Design review of a minibinder against a bacterial monooxygenase

The starting design is a 74-residue minibinder that lays two helices against a largely helical surface of a bacterial monooxygenase. All structures and outcomes here come from a prediction model, and real binding may differ.

Target sequence: MRVLSVRFKSTLALKDLEAPWRDVALEIATVPGLLSKTWIHDGDHFGGIYTFRDQASLDGYAAGPIVAAIMSNPAFSDFRLEQFDVLEALSTITRGIPAATASR

Starting design: SEKERKVLLMRPEANWVVAMIRERLRKAGGSEMPKLRELIRFLIRLTKRQGERSDSKEIKAIAKKAVEFLESVS

Folding the sequences together gives this model.
């Protein structure tokens, strides 16, 4: 189980991003091996915390068209992409493991 | 409204998508084309949905032209 952290700056405000991002969220929801994404923001900083089933699923997303489109948008800059293993036993105690739909 | 139209016209989503794909097509070698086509297909889906959802005739027209270009190079 692996986490991708994405952070970036935007010249567009949240009110201008919500509708386009709803469409992106629908695409992200279909990413193979994605267990959850938490969408985050603070001021002009935006991003997400993604939990993937495995490294291969994370690699597929990171090399995929959604990330390519986000990183190509001129409104976005100062990208930080970081990856982490999940400490699963500890995360289970604090309800940090997504309720994965293992069969689909 | 004029405020809403200004905000939408200042959003470069459709315009930057076309410009970005033109530049990538200019630079791409044969080995890069499969990934670029995947990006183009994703952008077609996204742009169609955004155009369909908009109440703005101007945004719908921008989205339609962007989709026409993207389909022509996909």
């Amino acid at each position: 189980m692996r986490v991708l952290s994405v952070r970036f700056k935007s010249t567009l405000a949240l009110k201008d991003l919500e509708a386009p991002w709803r469409d992106v969220a629908l695409e992200i929801a279909t990413v193979p091996g994605l267990l959850s994404k938490t969408w985050i923001h603070d001021g002009d900083h935006f991003g997400g915390i993604y939990t993937f089933r495995d490294q291969a699923s994370l690699d597929g997303y990171a090399a995929g068209p959604i990330v390519a489109a986000i990183m190509s948008n001129p409104a976005f800059s100062d990208f930080r992409l970081e990856q982490f293993d999940v400490l699963e036993a500890l995360s289970t105690i604090t309800r940090g493991i997504p309720a994965a739909t293992a069969s689909r | 409204s004029e405020k809403e139209r200004k905000v939408l016209l200042m959003r470069p989503e459709a315009n930057w998508v076309v410009a970005m794909i033109r530049e990538r097509l200019r630079k791409a070698g044969g080995s890069e084309m499969p990934k670029l086509r995947e990006l183009i297909r994703f952008l077609i889906r996204l742009t169609k949905r955004q155009g369909e959802r908009s109440d703005s005739k101007e945004i719908k027209a921008i989205a339609k032209k962007a989709v026409e270009f993207l389909e022509s190079v996909s």

From the binder's first helix, W16 rests on target S72, N73 and P74, while M20 packs against S72 and R24 hydrogen bonds to it. From the second, E38, L39 and F42 gather around target P65, and L46 and R49 lie against target D23. Binder R45 and R53 form salt bridges with target E27 and D23, respectively. Each step edits the parent, meaning the best design so far, and is judged against it.

The binder is first changed by E13F and E38A, and the predicted result is stronger binding. Position 13, in the first helix, has no steady target contact with either side chain, and A38 only grazes target P65, where the glutamate packed. Elsewhere, M20 loses its packing on target S72, but binder L9 settles against target D16 and binder R5 forms a salt bridge with it, despite lying near the positive target K15. These new contacts may explain the gain, though neither edit can be credited alone. Both carry forward.

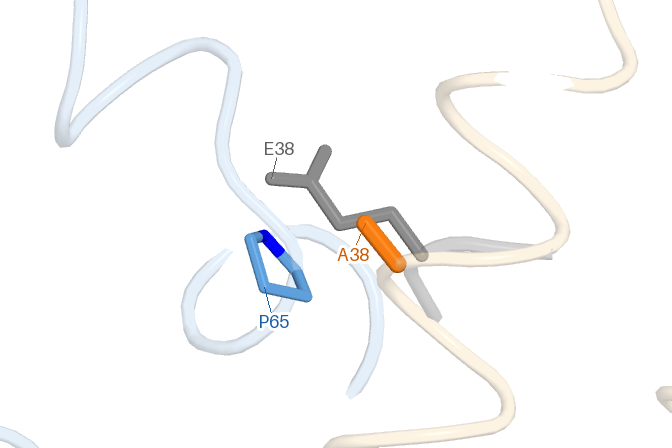
E38A beside target P65, with the old side chain in gray, the new one in orange and the target in blue. Here and below, any dashes link polar atoms that lie close in one sampled model; the text follows the consensus of the predictions, so the two can differ.

With P12A and A38E engineered into this parent, the target is expected to find it a tighter partner. The restored E38 packs on target P65 again, and binder K35 gains a hydrogen bond to the backbone of target A63. Position 12 makes no steady contact before or after. Alanine generally suits a helix better than proline, so it may help indirectly, but the two effects cannot be separated. This design becomes the parent.

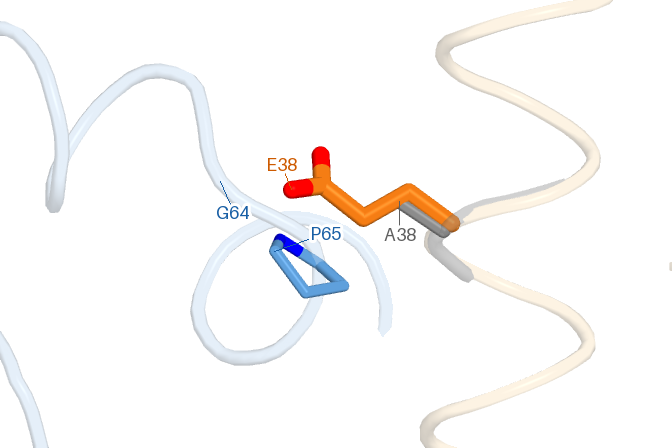
A38E with target G64 and P65.

Together, W16M and F42L are expected to weaken the complex greatly. In the parent, W16 covers target A69, S72, N73 and P74 and hydrogen bonds to the S72 backbone, while F42 spans target E27, P65, I66 and A69. The edits remove an aromatic ring from each helix, and the model can no longer place the binder reliably. This step cannot say how much each contributes, and the parent stays.

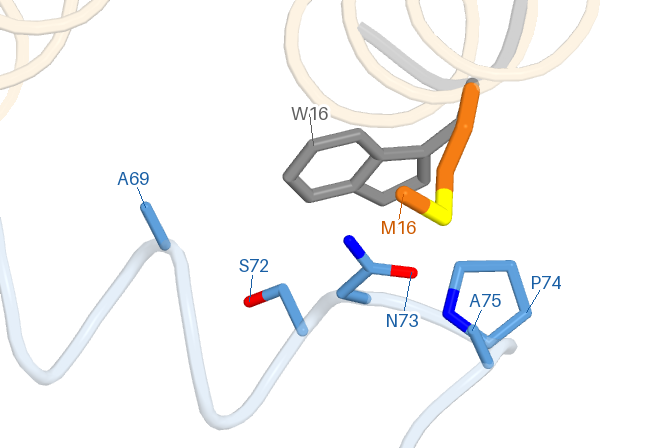
W16M overlaid on the parent's pose, with target A69, S72, N73, P74 and A75.

The short version for Q50F and R53F: likely much worse binding. Binder Q50 only brushes target P20 and D23, but R53 pairs with D23, albeit close to the like-charged target R22. Phenylalanine cannot make that salt bridge, and two rings may sit poorly on this charged surface. No dependable binding arrangement emerges, and both edits are dropped.

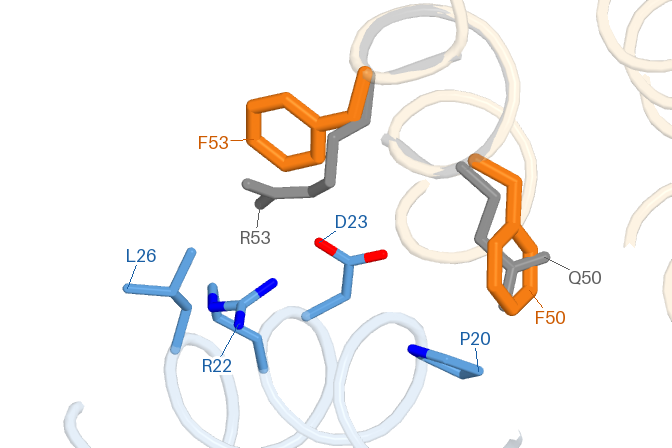
Q50F and R53F overlaid on the parent's pose, near target P20, R22, D23 and L26.

The pairing of M20Q and K35E is likely a major setback. Q20 packs on target S72 and hydrogen bonds to it, where methionine made only slight contact, but binder R24 loses its own bond to that serine. E35 also gives up the lysine's bond to the target A63 backbone, since a carboxylate cannot donate to a carbonyl. The new bond apparently fails to repay these losses, and the parent is retained.

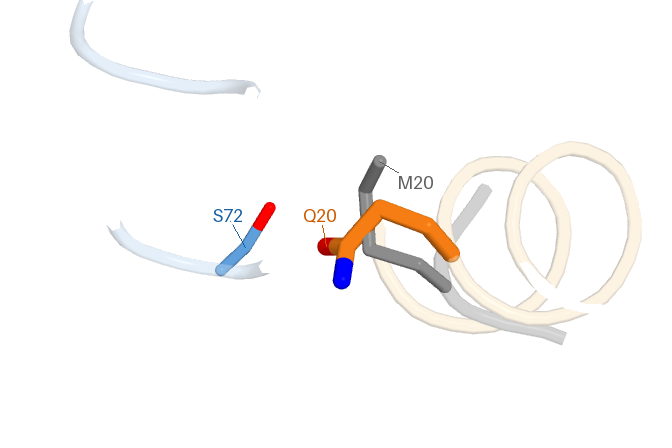
M20Q beside target S72.

The binder is next changed by W16M alone, and the model predicts weaker binding. Methionine still reaches target N73 and P74, but the packing on A69 and S72 is gone, as is the backbone hydrogen bond. This suggests that tryptophan supplies both a broad surface and a ring NH that a flexible, nonpolar chain cannot replace. W16 stays.

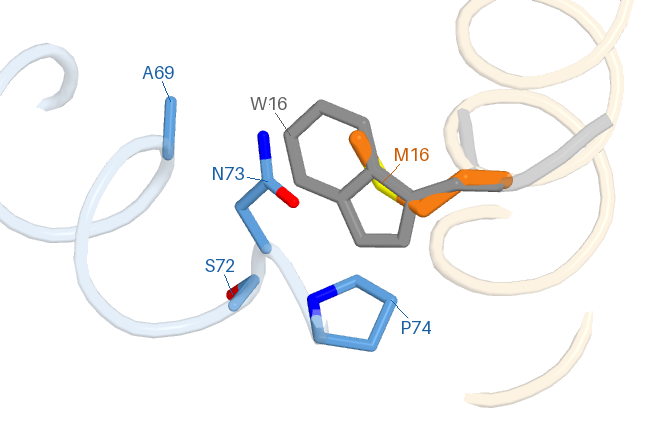
W16M with target A69, S72, N73 and P74.

If L39R is introduced, the target is expected to find the binder a far looser partner. Leucine packs on target P65 and A69, and with arginine the predicted placement becomes uncertain. A long, charged side chain probably fits badly against these small nonpolar residues, which offer nothing to balance its charge. L39 is kept.

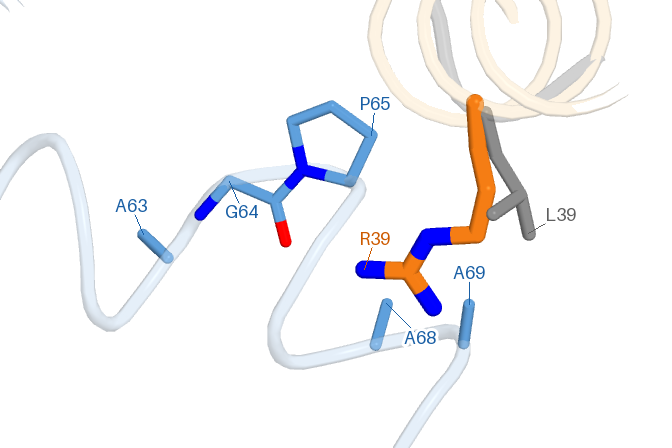
L39R overlaid on the parent's pose, near target A63, G64, P65, A68 and A69.

On its own, F42L is expected to strengthen the complex. Leucine keeps the packing on target E27, P65 and I66 and lets go of A69. Binder R49 gains a hydrogen bond to the target D23 backbone, while K35 loses its bond to target A63. The smaller side chain may let the second helix settle closer to D23. Its benefit seems to depend on W16, since the same edit fared very badly alongside W16M. This variant is the new parent.

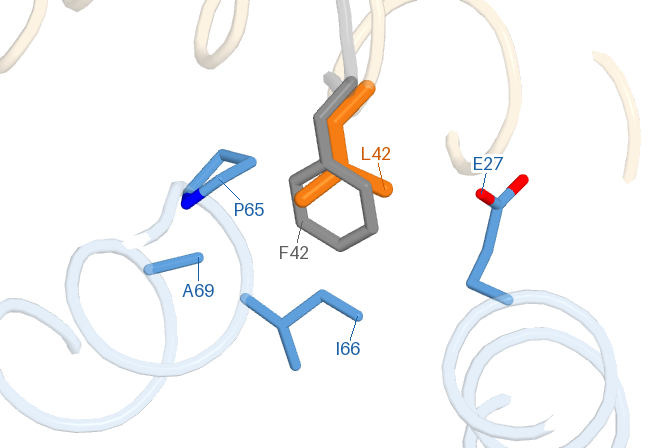
F42L with target E27, P65, I66 and A69.

For E2Q with M20Q, the likely result is much worse binding. Position 2, at the start of the first helix, has no steady target contact in either form. Q20 packs on target S72, as methionine does in this parent, but R24 again loses its hydrogen bond there. That loss recurs in both M20Q variants, suggesting that glutamine disturbs its neighbor, although the edit is never tested alone. Neither edit is kept.

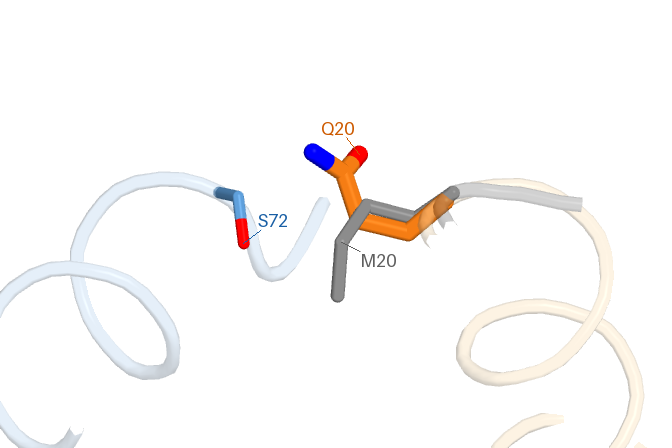
M20Q next to target S72.

Combining L39E and L46E is likely a severe setback. The parent's L39 lies on target P65 and A69, and its L46 on target D23 and V24. Glutamates remove nonpolar packing at both sites and bring negative charge near D23, which may be why the model finds no convincing complex. Both leucines remain.

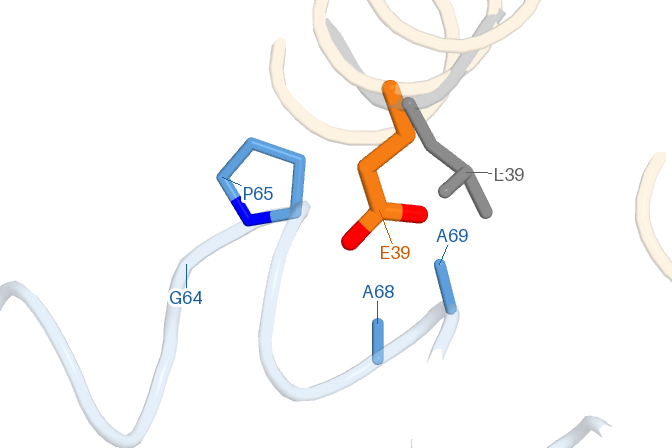
L39E overlaid on the parent's pose, near target G64, P65, A68 and A69.

When the binder is changed by E2K and E38L, predicted binding falls sharply. L38 packs on target P65 just as glutamate did, and position 2 still has no steady contact, so the contacts do not explain the drop. Both edits make the binder more positive, but their separate effects are unknown. The parent stands.

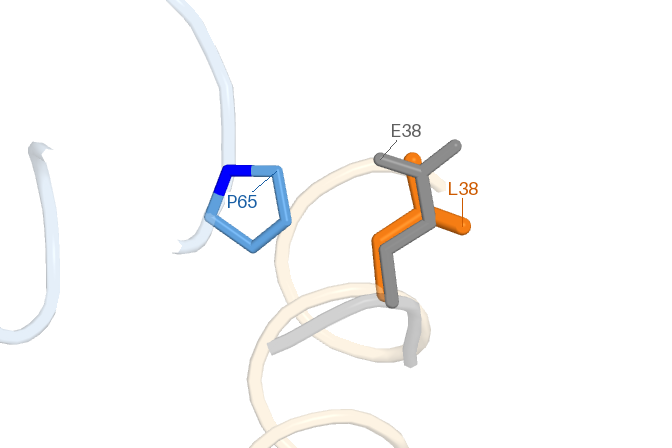
E38L beside target P65.

With Q50A built in, the target should find the binder an essentially unchanged partner, by the model's estimate. Both side chains merely skim target D23, and binder R53 picks up packing on target P20. The glutamine appears to contribute little, but with no clear gain the edit is not carried forward.

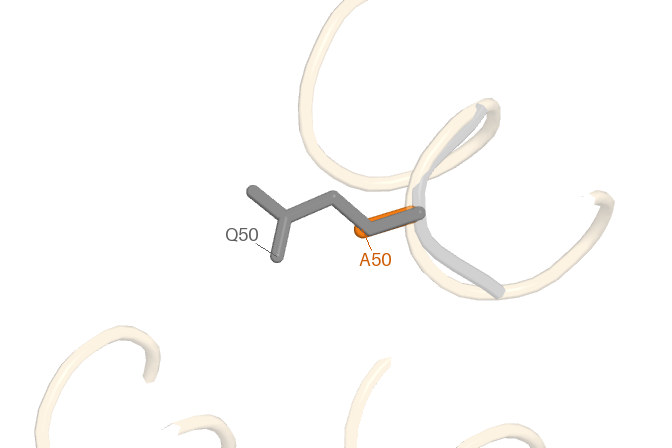
Q50A, with no target residue close enough to be drawn.

K6E together with E38A is expected to weaken the complex. Position 6, in the first helix, has no steady contact before or after, and A38 here keeps the packing on target P65, so the contacts offer no clear cause. E38A was also part of an earlier gain, which cautions against judging it from either pair. Both edits are set aside.

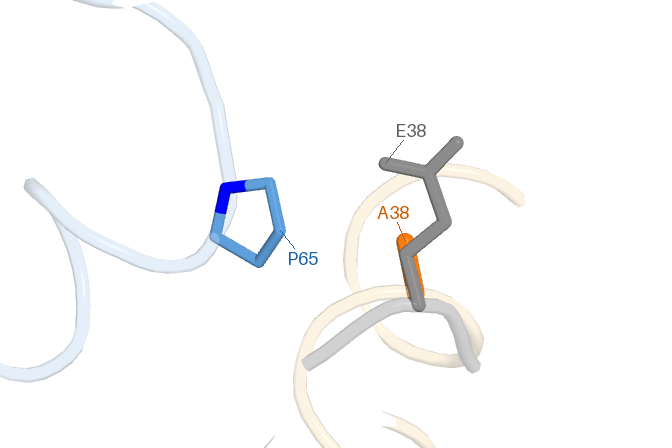
E38A next to target P65.

In short, R45L with L46F likely means much worse binding. Leucine cannot keep the salt bridge from R45 to target E27, and phenylalanine may be too bulky where L46 meets target D23 and V24. The binder's position becomes too uncertain to show which matters more, and the parent is unchanged.

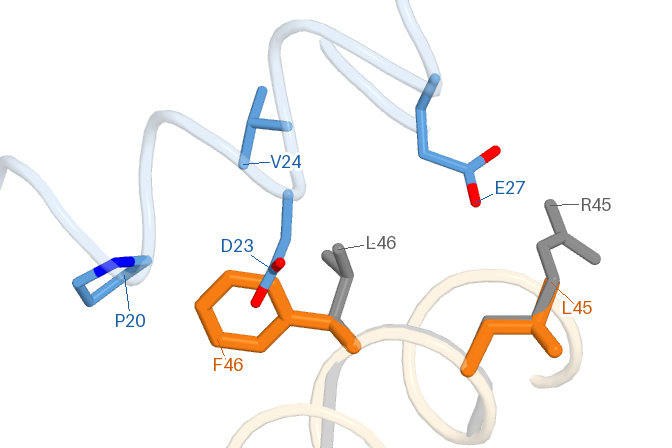
R45L and L46F overlaid on the parent's pose, near target P20, D23, V24 and E27.

R24K with Q50M is likely a setback. Lysine keeps the positive charge but hardly reaches target S72, and the arginine's hydrogen bond is lost. M50, like the glutamine, stays at the fringe of target D23. The lost bond is the more plausible cause, pointing to arginine's reach and geometry, though it is not isolated. Neither edit is adopted.

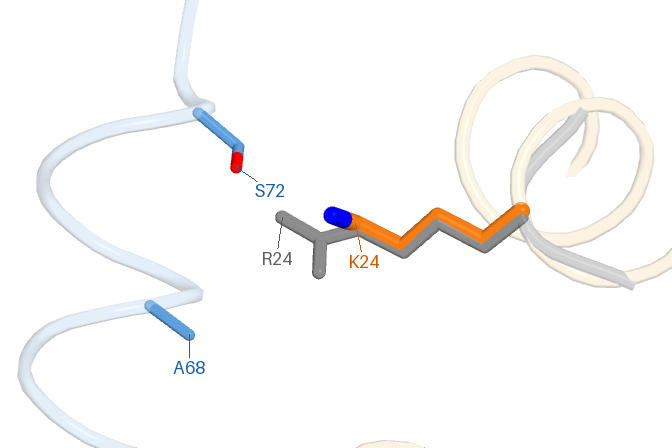
R24K with target A68 and S72.

The binder is changed by R45E and R53Q, and a large loss of binding is predicted. In the parent, R45 pairs with target E27, while R53 pairs with target D23 and packs on A19. The edits put a repelling charge at the first site and a neutral amide at the second. Losing both salt bridges probably explains why no reliable placement is found. The arginines stay.

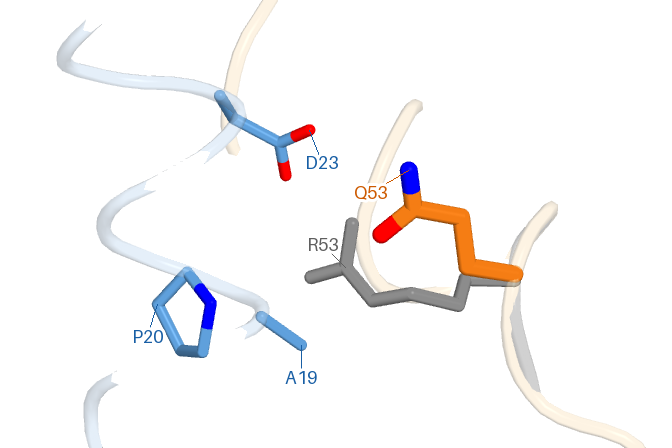
R53Q overlaid on the parent's pose, near target A19, P20 and D23.

If K35R is engineered in, the target is expected to hold the binder about as tightly as before. Lysine has only a glancing contact with target A63 in this parent, and arginine does no more. This edge position seems to accept either positive residue, and K35 is retained.

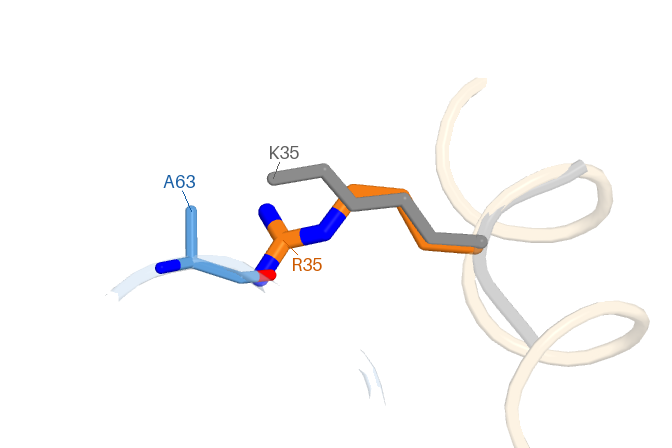
K35R beside target A63.

R5V and R53I together are expected to weaken the complex severely. The short, nonpolar replacements cannot maintain the salt bridges from R5 to target D16 and from R53 to target D23, and the model cannot settle on an interface. Separating R5's charge from target K15 evidently does not compensate. Both edits are discarded.

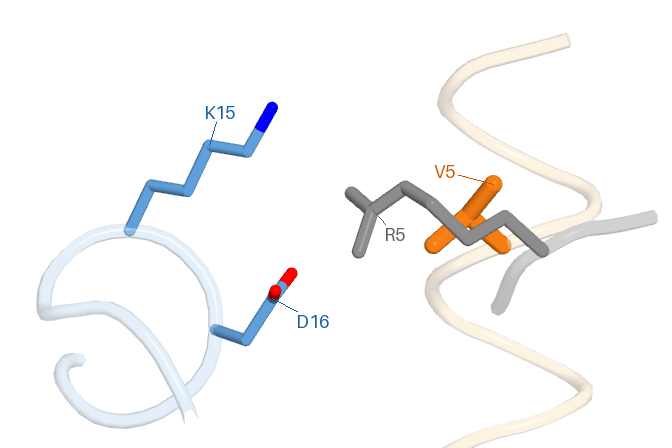
R5V overlaid on the parent's pose, near target K15 and D16.

The best design overall carries P12A, E13F and F42L, with E38 back as it began. It is predicted to bind far better than the start, through a confidently modelled interface.

Final design: SEKERKVLLMRAFANWVVAMIRERLRKAGGSEMPKLRELIRLLIRLTKRQGERSDSKEIKAIAKKAVEFLESVS

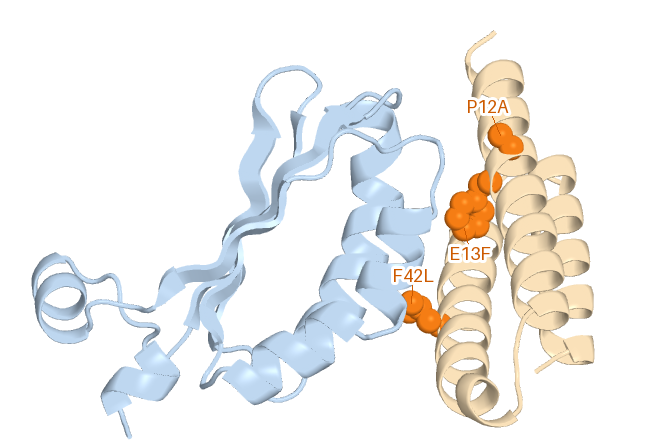
The final complex, with the target in pale blue, the binder in pale orange and the side chains that differ from the start as orange spheres.

The predictions favor a binder that covers the nonpolar patch at target P65, I66 and A69 with leucines at 39 and 42, and covers target S72 to P74 with tryptophan at 16. Single edits support these choices: arginine at 39 and methionine at 16 fare worse, and leucine beats phenylalanine at 42 with W16 in place. Paired edits suggest keeping R24's hydrogen bond to target S72, with M20 beside it, and leucine at 46 against target D23 and V24.

Along the target's acidic stretch, the predictions favor arginines: binder R5 at D16, R45 at E27, R53 at D23, and R49 against the D23 backbone and in a salt bridge with E27. Every variant replacing R5, R45 or R53 is predicted to bind far worse, though always with more than one edit. Positions 35 and 50 tolerate arginine and alanine, respectively. The changes to avoid, by these predictions, are charging the packing leucines, removing the tryptophan, and neutralizing or reversing the charges that face the target's acids.